Designing a minibinder against a cyanobacterial toxin-antitoxin protein

The target is the cytotoxic translational repressor of a toxin-antitoxin stability system from Cyanophyceae, or possibly one domain of it.

Target sequence: MKYRIAKAFIKQSAKIKDPKTLAKIGTTIEQISDAVTLQDIPSLEPLQGFPNYYRIRFDYPYRRGIYCDGGDIEILKVGSREGFYKEFP

Starting binder sequence: GLYERAKADAERLRREGKLSDDLVRFALAIFKGFLNDLEERRTRPRARRRARYPSSEPEFERERERFLAALLRAQ

All structures and effects on binding described here are a prediction model's plausible guesses, and none was measured.

The first mutant, E40R in the binder's second helix, ranked worse than the starting design, which served as the baseline. The glutamate had formed a salt bridge with target R4, despite lying near the target's negative D72. Arginine still touched R4 but put one positive charge beside another, a likely reason for the drop. Binder contacts with target K7, A14 and K17 also disappeared.

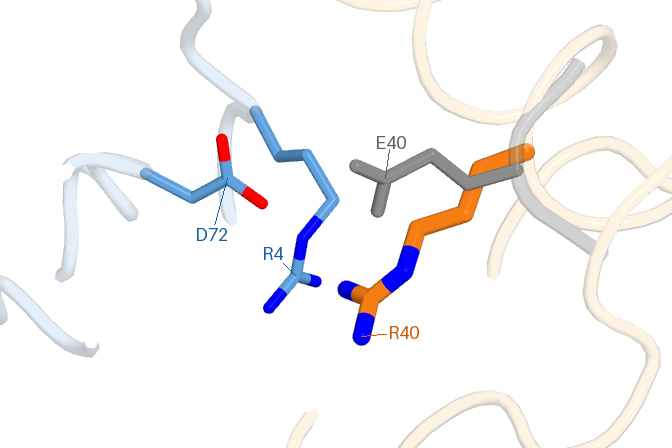
E40R beside target R4 and D72, with the old side chain gray, the new one orange and target residues blue. Each close-up shows one of several predicted models, with close polar atoms joined by dashes; the text counts only contacts that most of the models share.

R25Y, on the same helix, ranked far worse. The arginine had paired with E30 on a target helix, and with tyrosine the model could no longer place the binder reliably. A broad, rigid ring may suit this polar spot poorly, though there were no dependable new contacts to confirm that.

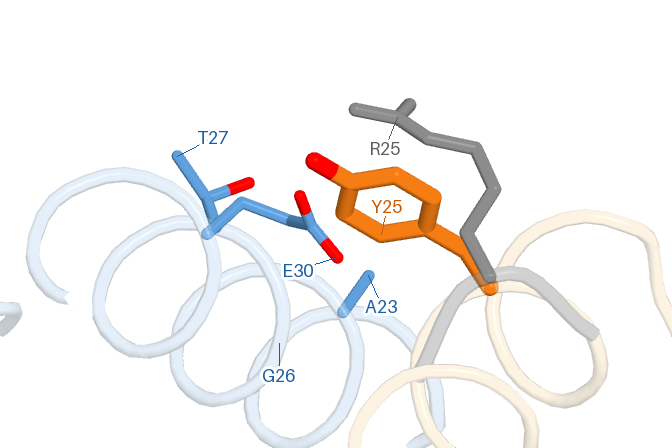
R25Y with target A23, G26, T27 and E30.

Swapping a binder loop residue, Y53R, gave a worse rank. Tyrosine had rested against target K7. Arginine instead made a salt bridge with target E74 and a hydrogen bond to the backbone of target I5, but it also came near the positive R4. That repulsion, or the loss of the ring, may have outweighed the new bonds.

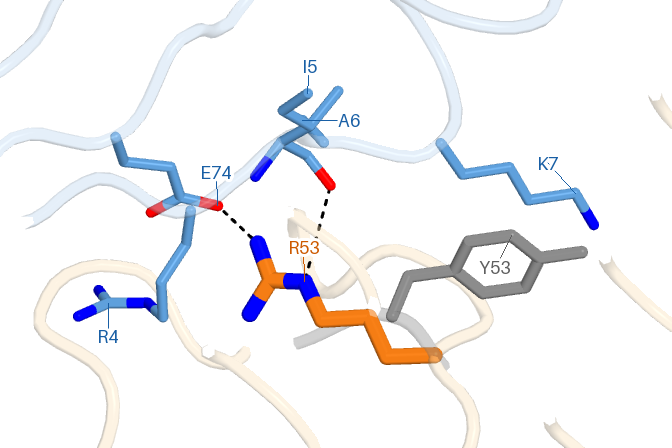
Y53R with target R4, I5, A6, K7 and E74.

The R25K mutant ranked worse. Lysine kept the positive charge, yet it neither held the salt bridge to target E30 nor found another lasting partner. The binder's third helix also lost its contacts with target I10, A14 and K17, so the cost may have come from a wider shift in the pose.

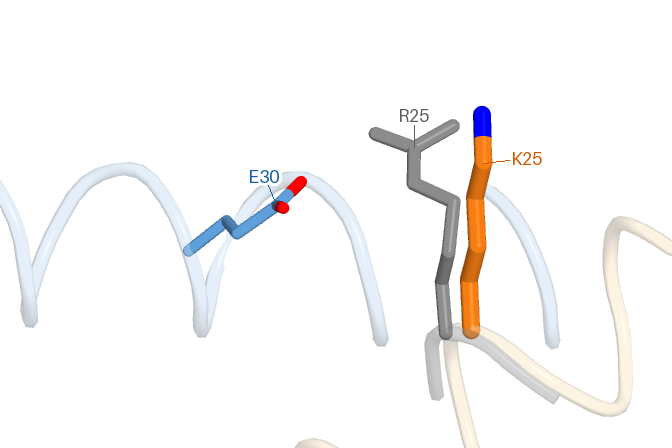
R25K and target E30.

A10V, in the binder's first helix, ranked better and became the baseline. Neither alanine nor valine made a persistent contact with the target, so the effect was presumably indirect, perhaps through firmer packing within the binder. Binder G33 gained a backbone-to-backbone hydrogen bond with I5 on a target strand, while binder I30 and F34 reached target I29 and K7, respectively. Binder D37 lost its salt bridge to target R4, and binder Y53 left K7.

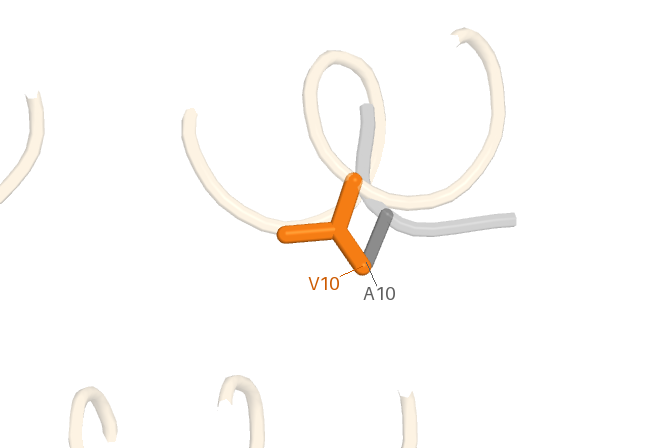
A10V, with no target residue near enough to be drawn.

With A29R in the second helix, the rank was about the same, and the swap was not kept. Alanine had touched target I29 and hydrogen-bonded through its backbone to target Y3. Arginine preserved both interactions and added a salt bridge to target E30. Binder R25 already paired with that glutamate, which may explain why another partner added so little.

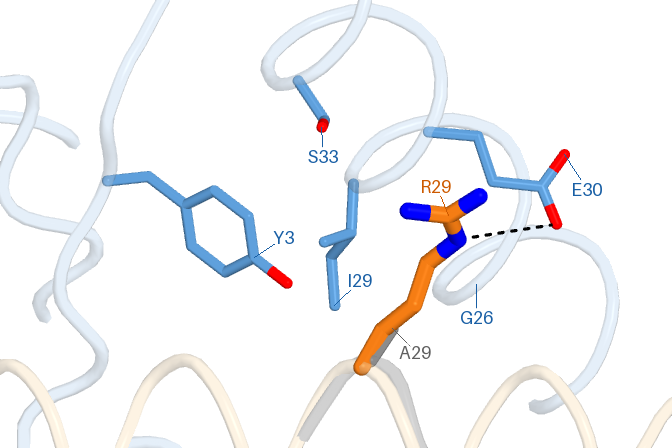
A29R with target Y3, G26, I29, E30 and S33.

Combining V10A with E57D, in the binder's third helix, produced a far worse rank. Neither position held on to the target before or after. The contacts that had arrived with valine vanished, including the backbone bond from binder G33 to target I5, while binder K32 picked up target Y3 and S33. This fits a supporting role for valine, but aspartate is also a poorer helix former than glutamate, and the two effects could not be separated.

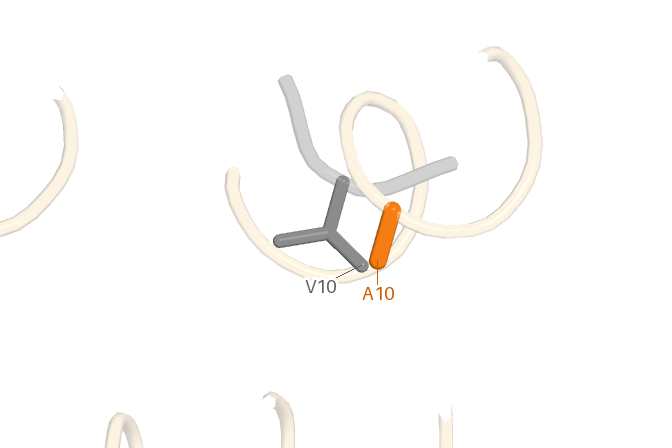
V10A, with no target residue within drawing distance.

F34Y ranked worse than the baseline. Both rings lay against K7 and I10 on a target helix, so the added hydroxyl found no new partner and may have been costly to bury on that largely nonpolar surface. Nearby contacts rearranged, with binder D37 and E40 forming salt bridges to target R4 and K2, respectively, but the mutant still fell short.

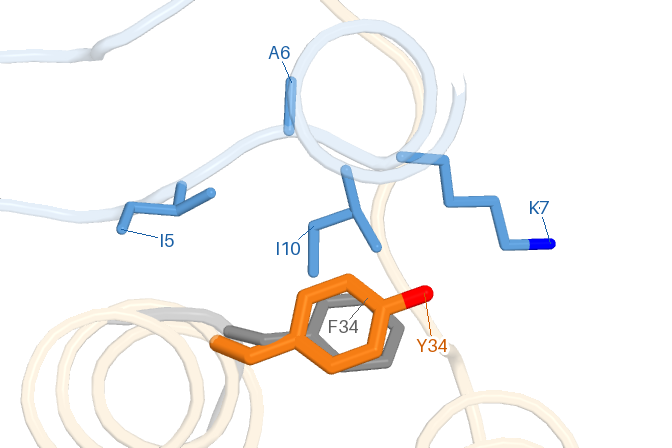
F34Y with target I5, A6, K7 and I10.

D37G, a turn further along the second helix, ranked better and joined V10 in the baseline. Aspartate had pressed against target I5, whereas glycine only grazed target R4. Meanwhile, binder R50 gained a hydrogen bond to target Y67 and closer contact with Y67 and E74, and binder E63 left target K7. Glycine usually destabilizes a helix, so one possible reading is that aspartate's short, charged side chain had fitted awkwardly against the target strand.

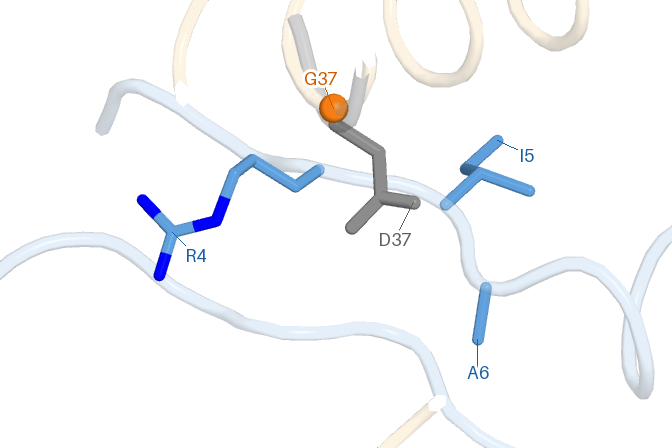
D37G with target R4, I5 and A6.

A70Q in the third helix left the rank essentially unchanged and was set aside. Glutamine touched target A14 just as alanine had, with no new bond for its amide. Binder F67 also reached A14, but binder I30 lost target I5 and binder E63 lost its salt bridge to target K11.

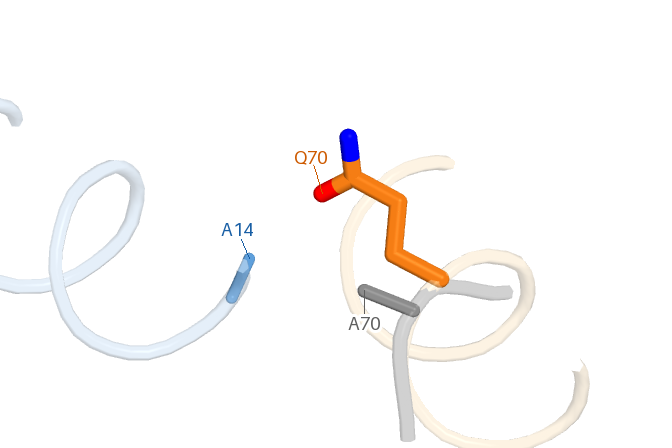
A70Q and target A14.

The D22V mutant ranked level with the baseline and was not carried forward. Both side chains, on the second helix, leaned on target A23, and binder F67 again gained target A14. Since a charged residue and a nonpolar one did equally well, this position probably had little chemical preference.

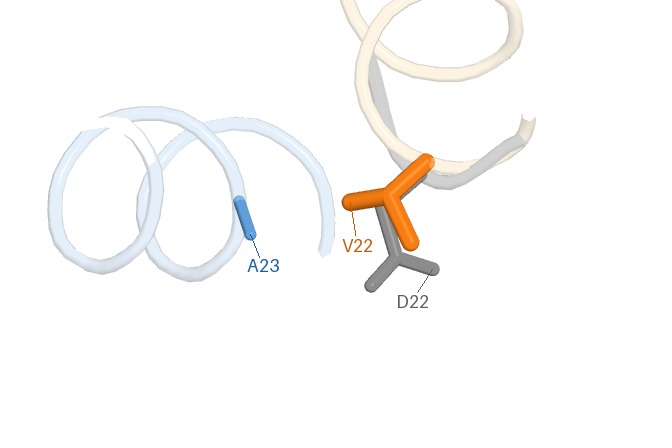
D22V and target A23.

Together, R50V and F67D ranked far worse, and the model found no convincing placement for the binder. R50, in the loop, had made a hydrogen bond to target Y67 and a salt bridge to target E74, neither of which a valine side chain can form. F67, in the third helix, had covered target I10, where aspartate would put a charge against a hydrophobic surface. This mutant alone could not show which swap mattered more.

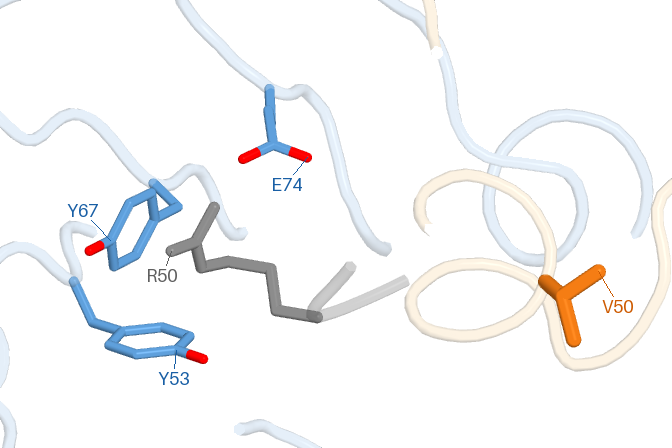
R50V with target Y53, Y67 and E74, the mutant laid onto the baseline's pose.

G33H ranked far worse and left the binding pose uncertain. At this glycine, the second helix came close enough to hydrogen-bond with the backbone of target I5. Such a tight approach leaves little space for a side chain, and histidine's ring probably could not fit.

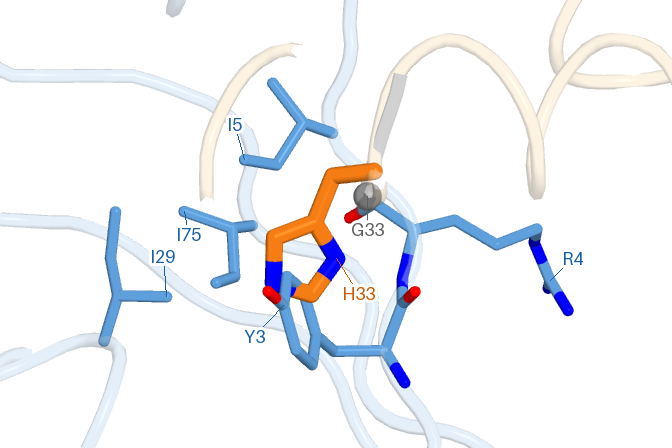
G33H with target Y3, R4, I5, I29 and I75, the mutant laid onto the baseline's pose.

For G37E the rank hardly moved, so glycine stayed. Where glycine had only brushed target R4, glutamate formed a salt bridge with it and touched target I5, A6 and E74. However, it also brought its charge near the negative E74, and binder R50 lost its hold on target Y67. These changes may have cancelled out. The tie suggests that the earlier aspartate's drawback was more specific than simply having a side chain or a negative charge.

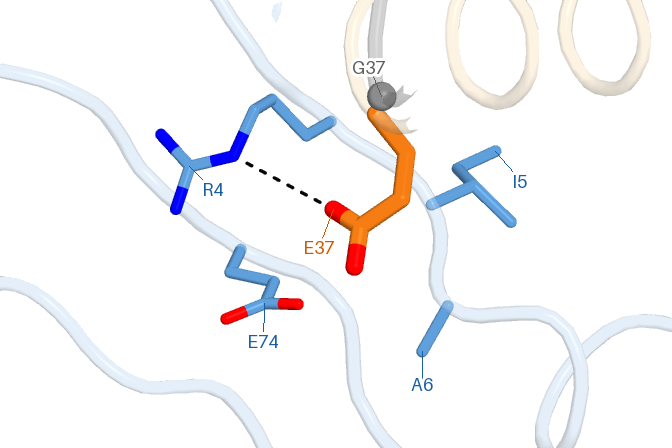
G37E with target R4, I5, A6 and E74.

A far worse rank followed E63P, for which no trustworthy pose emerged. The glutamate had formed a salt bridge with target K11. Proline removed that charge and also lacks the backbone hydrogen that a helix needs, so it may have distorted the third helix. Because A70Q had lost the same salt bridge at little cost, distortion seems the likelier cause.

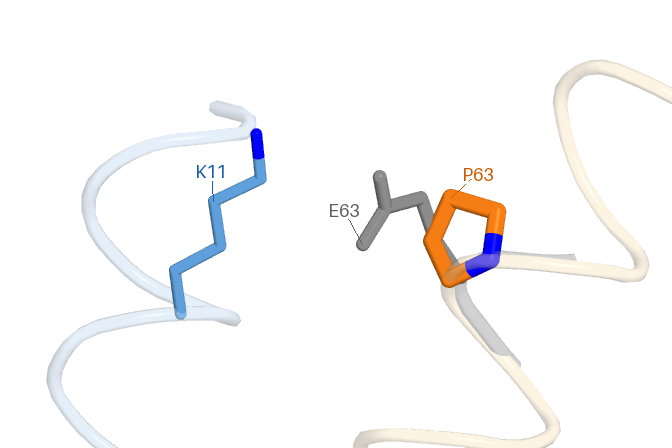
E63P and target K11, the mutant laid onto the baseline's pose.

The paired swaps F26L and I30L, both in the second helix, ranked better and were taken into the baseline. L26 met the same target residues as the phenylalanine had: L22, I25 and G26. L30 kept target I5, F9 and I10 but gave up I29. On the third helix, binder F67 gained target S13 and A14, and binder L71 reached target L22. The leucines may have let both helices settle more closely onto this hydrophobic patch, although neither swap was tried alone.

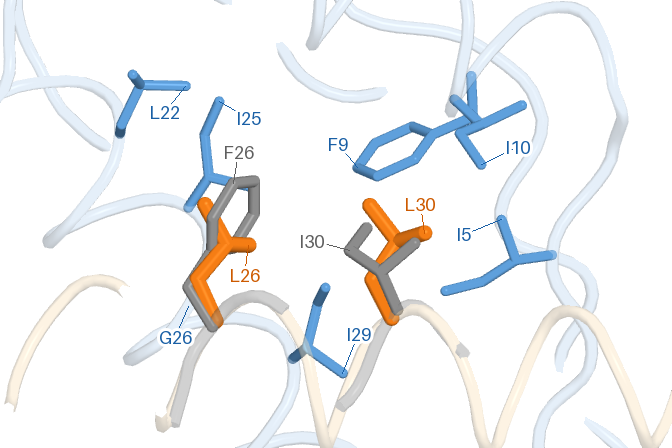
F26L and I30L with target I5, F9, I10, L22, I25, G26 and I29.

A29M ranked about as well as the baseline, and alanine was retained. Methionine kept the backbone bond to target Y3 and the contact with target I29, and extended to target E30. As with arginine here, the extra reach brought no benefit, suggesting that the useful interactions needed no long side chain.

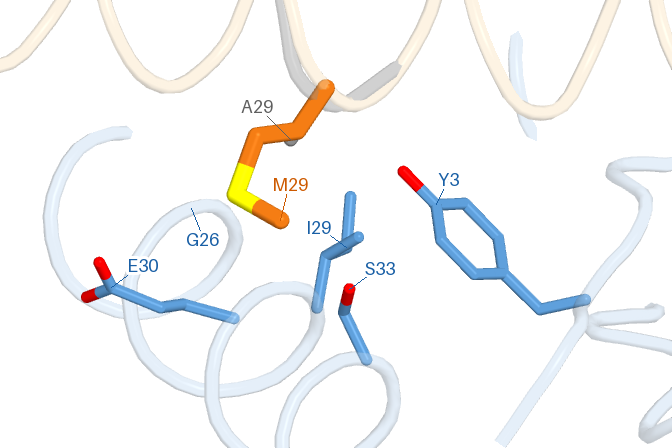
A29M with target Y3, G26, I29, E30 and S33.

R25N with R50A made no real difference to the rank and was not adopted. Asparagine gave up the salt bridge and only skimmed target E30, while alanine lost the bonds to target Y67 and E74. In possible compensation, binder R49 moved against Y67 and binder E40 formed a salt bridge with target R4. Neither of the replaced arginines appeared indispensable in this setting, which casts more suspicion on F67D in the earlier pair.

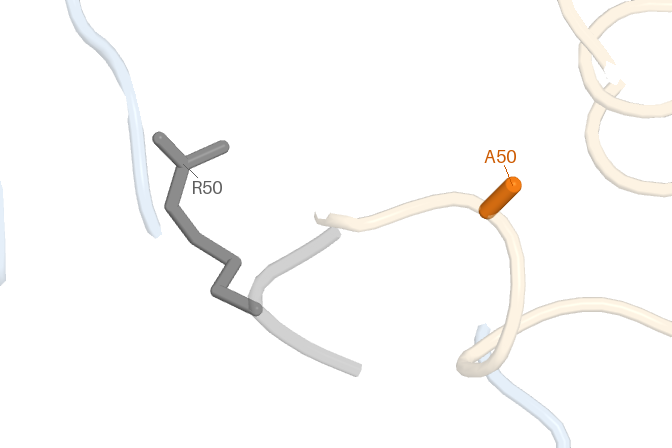
R50A, with the old binder laid onto the new pose and no target residue near enough to be drawn.

The best design overall carried A10V, F26L, I30L and D37G. It ranked far better than the start, and its interface was predicted with confidence.

Final binder sequence: GLYERAKADVERLRREGKLSDDLVRLALALFKGFLNGLEERRTRPRARRRARYPSSEPEFERERERFLAALLRAQ

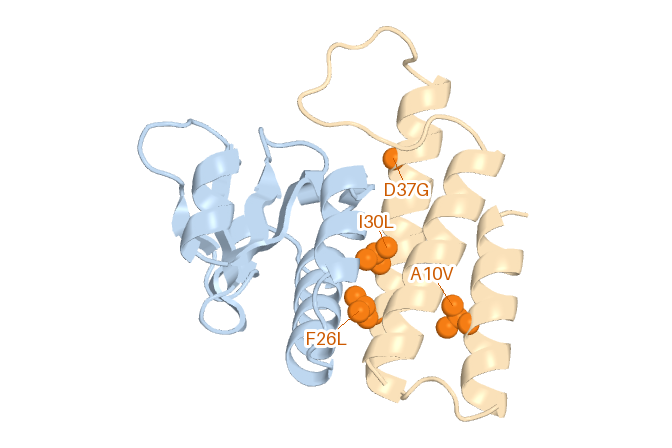
The final complex, with the target pale blue, the binder pale orange and the side chains that differ from the start as orange spheres.

For this target, the predictions favor a hydrophobic center supplied by two binder helices. Leucines at 26 and 30 covered target I5, F9, I10, L22 and I25, supported by phenylalanines at 34 and 67 around target I10 and by L71 against target L22. Glycine at 33 allowed a close backbone approach to target I5, while binder A29 and N36 hydrogen-bonded to target Y3. Away from the interface, valine at 10 was preferred to alanine, and at 37 either glycine or glutamate appeared preferable to aspartate.

Around that center, the predictions favor glutamate over arginine at 40, beside target R4, and tyrosine over arginine at 53. Binder E59 and E63 complemented target K7 and K11. Binder R25 and R50 paired with target E30 and E74 but could be replaced together, and positions 22, 29 and 70 tolerated swaps without gaining from them. The predictions argue against bulk at 33, a hydroxyl on the ring at 34, tyrosine or lysine at 25, proline at 63 and, less certainly, a charge at 67.